# Substitutions at a nanobody–hydrolase interface

The target is a hydrolase from Corynebacterium.

Target sequence: MQILGFGAGPYKTNTYIVEHNSRAFVVDPGMHTMGRIIELSNEHGFAIEAIVLTHGHLDHTREAGDLAKRFDIPAYIHPADEFMLHTGEGGSPQSQLLFDASSMLPIKDIRHLHDGRQLKLIDLEFDVYHCPGHSPGSTVIVAEDFALTGDVLFKGSIGRSDFENSDAQAMDDSLRKLLKVLDDKLTLLPGHGPTTTMRAERKTNGFLLQLGEVI

Starting nanobody binder, numbered sequentially: QVQLQESGGGLVQAGGSLRLSCTTSGLRIRRWNMSWFRQAPGEEREFVGAIRAFGGSTDYADSVKGRFTISRDNAKNTFYLQMNSLKTEDTAVYYCAAGWGSSPDIRGAPDYWGQGTQVTVSS

Computed backbone of the complex, before any changes:
Amino acid sequence: MQILGFGAGPYKTNTYIVEHNSRAFVVDPGMHTMGRIIELSNEHGFAIEAIVLTHGHLDHTREAGDLAKRFDIPAYIHPADEFMLHTGEGGSPQSQLLFDASSMLPIKDIRHLHDGRQLKLIDLEFDVYHCPGHSPGSTVIVAEDFALTGDVLFKGSIGRSDFENSDAQAMDDSLRKLLKVLDDKLTLLPGHGPTTTMRAERKTNGFLLQLGEVI
Amino acid sequence: QVQLQESGGGLVQAGGSLRLSCTTSGLRIRRWNMSWFRQAPGEEREFVGAIRAFGGSTDYADSVKGRFTISRDNAKNTFYLQMNSLKTEDTAVYYCAAGWGSSPDIRGAPDYWGQGTQVTVSS
């Protein structure tokens, strides 16, 4: 199993490709990603079988429809964020303009991620945690040695919860859940910024540390 | 909806003191870099001072160091600027501002701005 990652688009959003035995899925194919995804598929000789969306914001989803059409593949998202896939609904007017949301291609085969159900892709199983706060349908997807944390947990930060469809209390509850369920050995693959480990973030992330403070 | 609202501005004689308050809603100010800026008529908005998220370090413009003190009350979600030894050149509209707490540039462009409060220092 290998993981390829790169930042793309106006917000430097991380796109990941998870490959196992020449079969792959793509995580968060945002703006300016499709050309590079096709290039990596040809270079490494893997077949792209699915798209996984950690949440519905435009910088993570902008080219999901293009990729789904090109490869005739499903996209997985939590149902609470599915509405955002319809031309960037729920995003700010500035974001919709910046990402050219009105030209987004629809996804014909949308499948749902569910809290507590395993996702089975490329002959691997992943645990799915619904972690609302940054968006209503934010998810964290956990493998044996890594977690795709989207915009829930970053190196030294967390996702913002000050947007229209955000919920700051839900974010705190989601982060407390992650503190209980994520093993320290996990490598964290966030939607923005560098990789980290759960061990490092539990020790040093000011946003997580404040959740444990009394008074 | 995020809102920042300044209060405490007014007219004061040179050498006097004022305390500005910034009441916030929709933010937990502990997680945000909180800053004050000011703008005199016909001039660009200039940095006054800031405090980093999580009770971190403070930073002040050279023109106000030693005279102005920034503080916050996280429980009341309120951010303060204590201005002492005021000078006529401190006359400006003062703006409260908030930037996300993981931003490395505390003097950079904030995400949110208040409406401003007038401070007028008379000789």

All structures and binding changes here are computed predictions, not measurements.

## CDR3 and its partner loops

Problem: How would you describe the impact of the binder substitution S102K on binding?

Solution: Negative, by prediction, so the starting design remains the baseline. Binder S102 hydrogen-bonds to target S157, whereas the lysine mutant cannot be placed reliably. A long, positive side chain may suit this spot poorly.

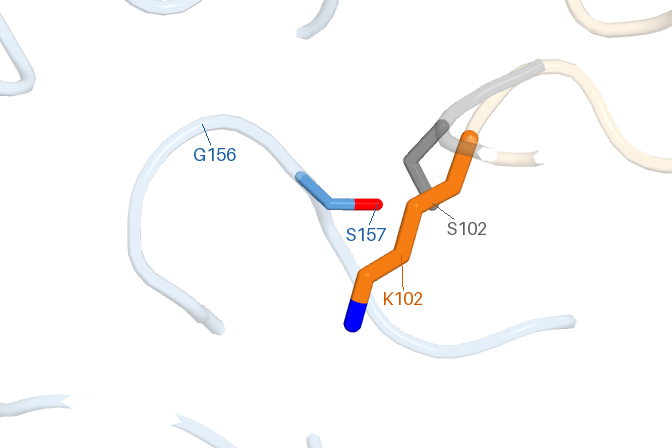
S102K beside target G156 and S157, with the old side chain gray, the new one orange and target residues blue. Here and below, any dashes link polar atoms that lie close in one sampled model; the description keeps to bonds found in a majority of the models.

Problem: Does F54W+W100Q compromise binding or preserve it?

Solution: Predicted binding is severely compromised. In the baseline, binder F54 lies against target G206, F207 and Q210, and binder W100 against target I158, R160 and F207. No dependable complex emerges for the mutant, and neither substitution can be blamed alone.

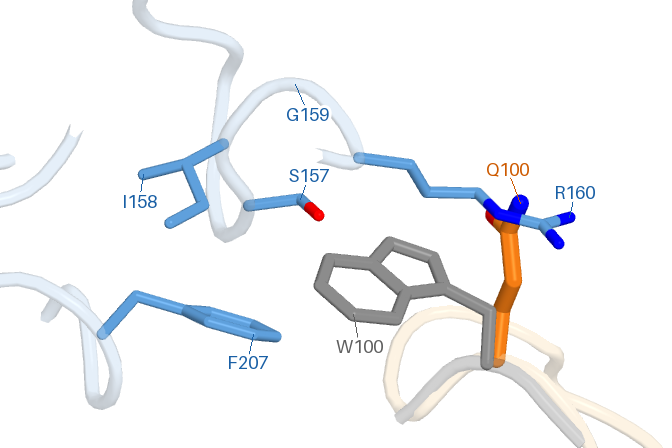
W100Q overlaid on the baseline pose, near target I158, R160 and F207.

Problem: Does W100R+Y112R show enhanced affinity over the baseline?

Solution: No, modelled affinity is greatly diminished. Binder Y112 normally touches and hydrogen-bonds to target D162. The mutant's position is uncertain, but replacing two aromatic side chains with arginines probably sacrifices packing and brings positive charge near target R160.

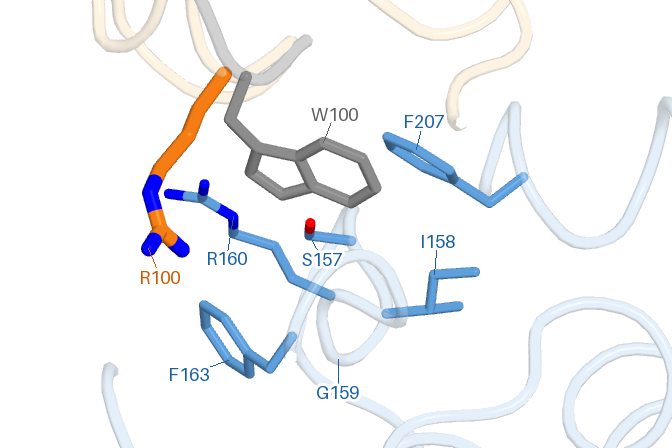
W100R overlaid on the baseline pose, near target R160, F163 and F207.

Problem: For W100D, what is the direction of any change in binding?

Solution: Steeply downward in the prediction, with no trustworthy bound arrangement. This single substitution shows that binder position 100 matters in itself. A small, charged aspartate presumably cannot replace tryptophan's broad contact with target I158 and F207, even with the target's positive R160 nearby.

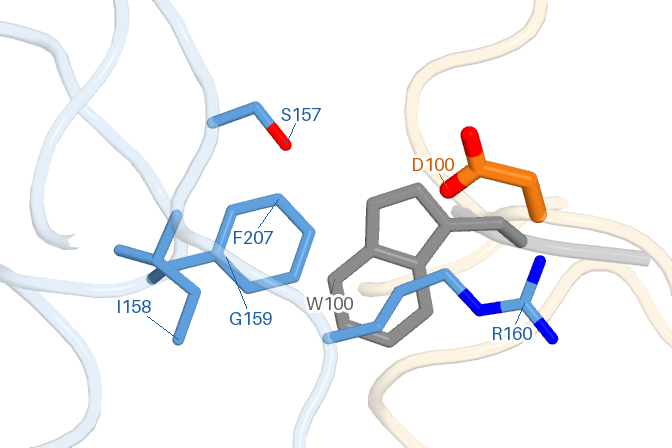
W100D overlaid on the baseline pose, near target I158, R160 and F207.

Problem: Does R28T+W100G gain or lose affinity compared with the baseline?

Solution: It is expected to lose a great deal, and its placement is unresolved. Threonine cannot keep binder R28's salt bridge to target D172, and glycine removes the tryptophan side chain entirely. The earlier results suggest that losing W100 could suffice, leaving R28T's effect unknown.

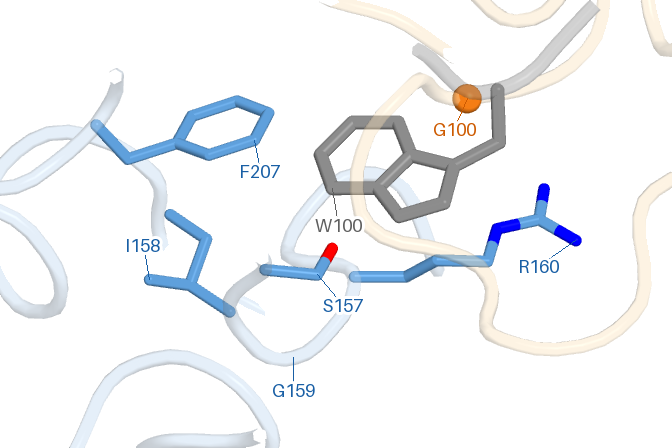
W100G beside target I158, R160 and F207.

## CDR1 and nearby contacts

Problem: Can R31N out-bind the baseline?

Solution: Yes, it is predicted to, and it becomes the baseline. Binder R31 forms a salt bridge with target D172 and touches F207 and Q210; asparagine keeps only the F207 contact. Binder R30 now pairs with target D172 and makes a backbone hydrogen bond to Q210, despite approaching the target's positive R176. The shorter residue may let its neighbour take a more useful position.

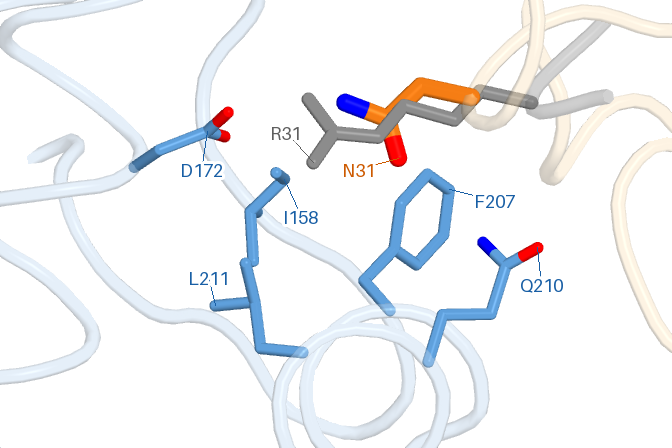
R31N among target D172, F207 and Q210.

Problem: What impact does I29L+S102D have on binding?

Solution: A positive one, as modelled, and both substitutions carry forward. Binder residue 29 has no persistent target contact in either form. Binder D102 keeps serine's hydrogen bond to target S157 and its contact with F207, and adds packing against S157, while binder W100 loses a contact with target G159. A short hydrogen-bond acceptor seems to suit position 102, though its contribution is not isolated.

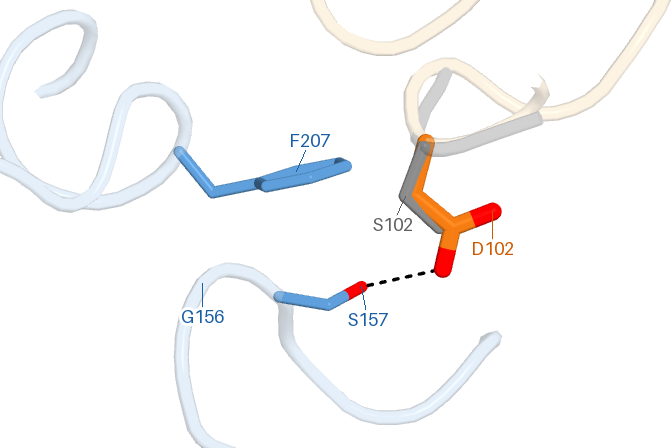
S102D beside target G156, S157 and F207.

Problem: Does R28T+W32F compromise binding or preserve it?

Solution: Predicted binding strengthens, making this the baseline. Binder R28 gives up packing against target A168 and Q169, a hydrogen bond to Q169 and a salt bridge to D172; threonine only grazes A168. Binder F32 rests on target D162 as tryptophan does. These contacts do not explain the gain, although binder R30 may make a second arginine near D172 dispensable.

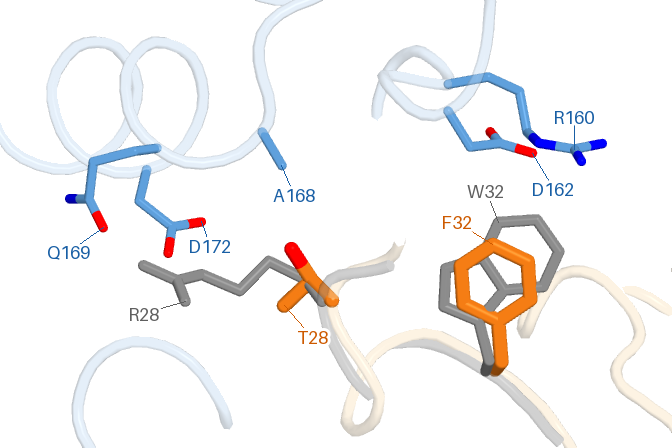
R28T+W32F with target D162, A168, Q169 and D172.

Problem: Does F32L show enhanced affinity over the baseline?

Solution: No, computed affinity falls sharply, and F32 stays. Its ring lies against target D162, while the leucine mutant finds no convincing fit. Since phenylalanine and tryptophan both make this contact, a flat aromatic face may matter more than hydrophobicity alone.

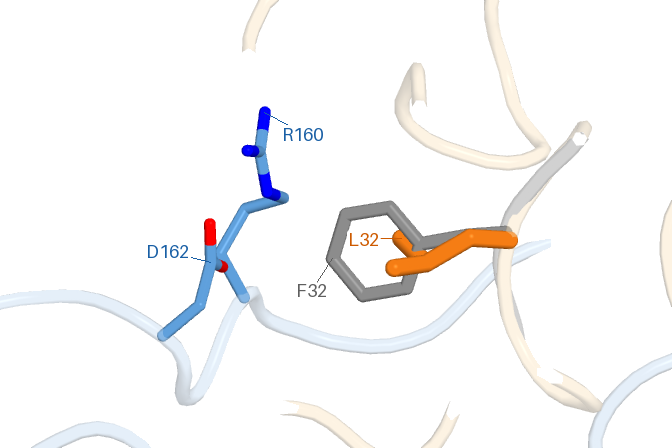
F32L overlaid on the baseline pose, near target R160 and D162.

## CDR2 and the contacts around target D162

Problem: For F32W+F54I, which way does binding move, if at all?

Solution: Upward, by prediction, and both substitutions enter the baseline. The restored binder W32 still meets target D162. Binder I54 keeps the contacts with target G206 and F207 but drops Q210. A compact hydrophobic residue may fit this helical surface better, though this pair alone cannot establish that.

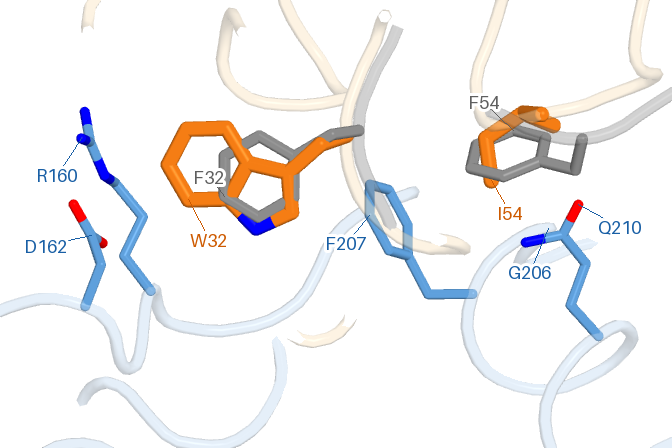
F32W+F54I with target D162, G206, F207 and Q210.

Problem: Does N31Q+W32D gain or lose affinity against the baseline?

Solution: It loses heavily in the prediction, yields no reliable complex and is set aside. Glutamine lengthens the binder residue touching target F207, while aspartate replaces the ring against target D162. Lost packing and repulsion between two acids are plausible causes, but N31Q may contribute.

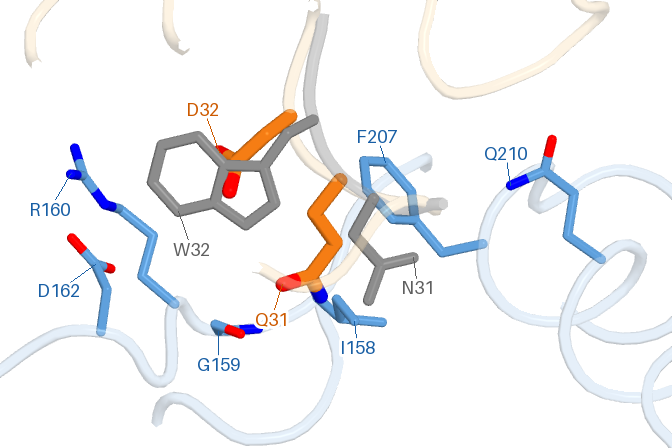
N31Q+W32D overlaid on the baseline pose, near target D162 and F207.

Problem: How would you describe the effect of A53V+Y112N?

Solution: Strongly negative for modelled binding, so the baseline holds. Binder A53 only brushes target Q210, whereas binder Y112 offers target D162 both packing and a hydrogen bond. The mutant's placement is unclear; asparagine may be too short to do tyrosine's job, or valine may crowd its surroundings.

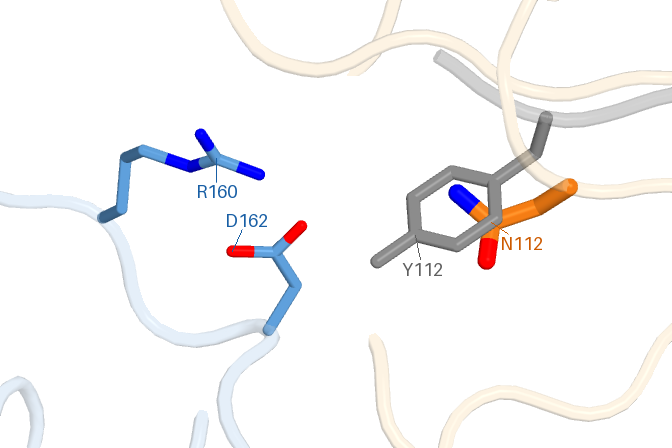
Y112N beside target R160 and D162.

Problem: Does I54F compromise binding or preserve it?

Solution: Predicted binding is compromised, so I54 stays. Phenylalanine regains the contact with target Q210, but binder R30 loses target V214 and binder W100 loses target G159. This reversal isolates isoleucine's advantage and suggests that the larger ring disturbs packing elsewhere.

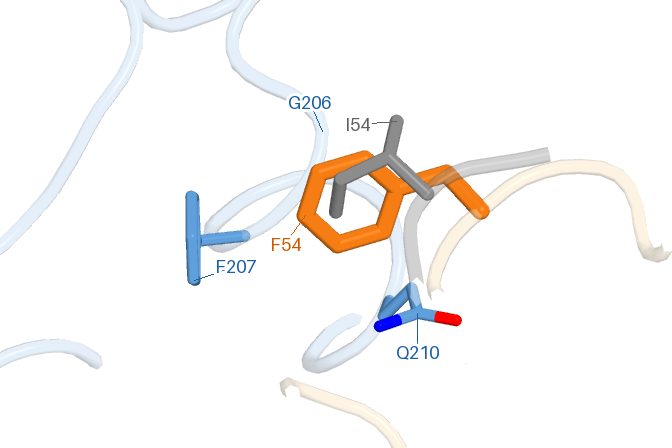
I54F against target G206, F207 and Q210.

## CDR1 and the salt bridges

Problem: Does T28I+R30K show enhanced affinity over the baseline?

Solution: No, expected affinity is much lower, and neither substitution is kept. Binder I28 settles against target A168, and binder N31 gains a hydrogen bond to target Q210. Binder K30 retains the bonds to target D172 and Q210, but loses V214 and sits near the target's positive R176. Binder W100 also loses target G159. Repulsion and lost packing may outweigh the gains, though the substitutions' effects cannot be separated.

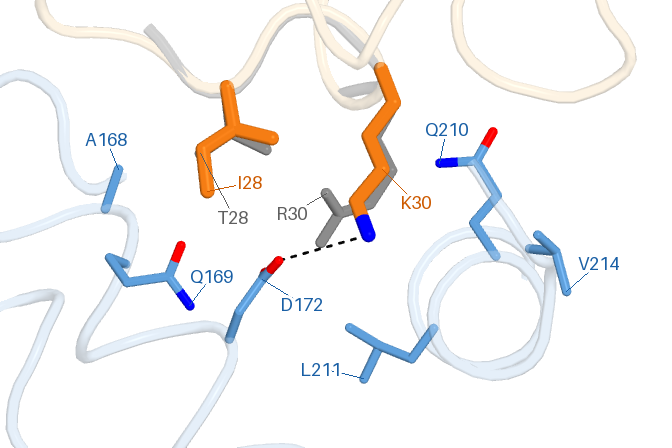
T28I+R30K with target A168, D172, Q210 and V214.

Problem: For N31F+D111W, in which direction does binding shift, if any?

Solution: Far downward, as computed, leaving the baseline unchanged. Tryptophan cannot reproduce binder D111's salt bridge to target R160, and phenylalanine adds bulk where binder N31 meets target F207. Either could be responsible, and there is no dependable structure to consult.

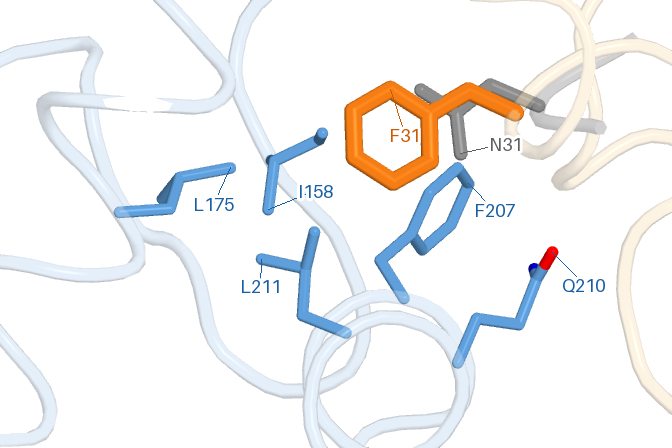
N31F among target I158, L175, F207 and L211.

Problem: Can G26F+L27F out-bind the baseline?

Solution: No, it is predicted to fall short and is dropped. Binder G26 and L27 only skim target D162. Afterwards, binder F26 has no lasting contact, and F27 lightly touches target D162 and A168. Such marginal contacts do not explain the loss, though replacing a flexible glycine might strain the loop.

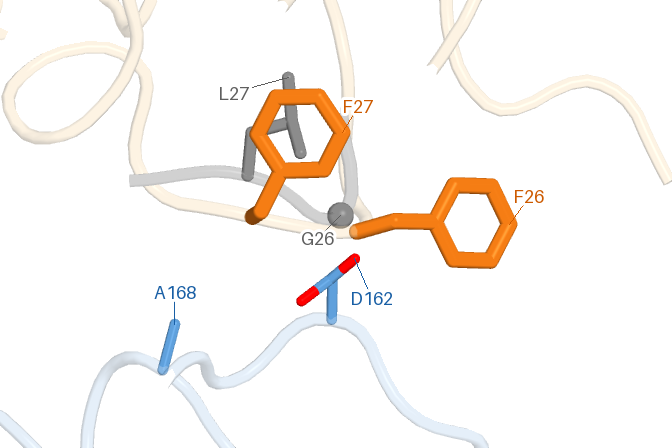
G26F+L27F near target D162 and A168.

## The interface as a whole

The best design carries R28T+I29L+R31N+F54I+S102D. It is predicted to bind far better than the start, with a confidently modelled interface.

Final sequence: QVQLQESGGGLVQAGGSLRLSCTTSGLTLRNWNMSWFRQAPGEEREFVGAIRAIGGSTDYADSVKGRFTISRDNAKNTFYLQMNSLKTEDTAVYYCAAGWGDSPDIRGAPDYWGQGTQVTVSS

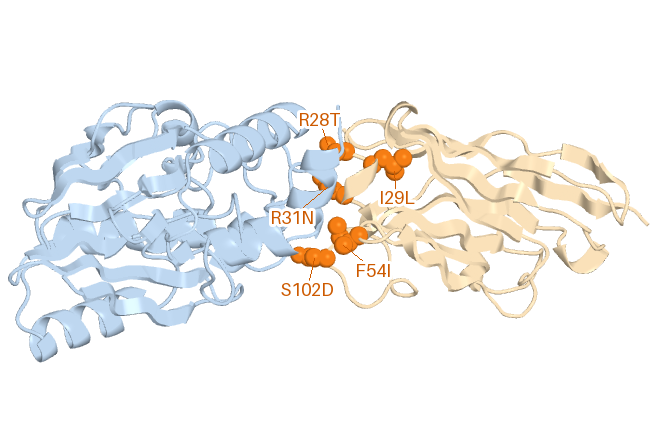
The final complex, with the target pale blue, the binder pale orange and side chains that differ from the start as orange spheres.

The predictions favor a binder with tryptophan at 100, spread over target I158, G159, R160 and F207, and aromatic residues at 32 and 112 against target D162. They also favor keeping two salt bridges, binder R30 to target D172 and binder D111 to target R160, although positions 30, 111 and 112 change only in paired substitutions.

Around target F207, compact binder residues fare best: asparagine at 31, isoleucine at 54 and, at 102, a short acceptor such as aspartate that hydrogen-bonds to target S157. On the binder, the predictions argue against replacing W100, removing the ring at 32, putting lysine at 102, or adding phenylalanines at 26 and 27 together.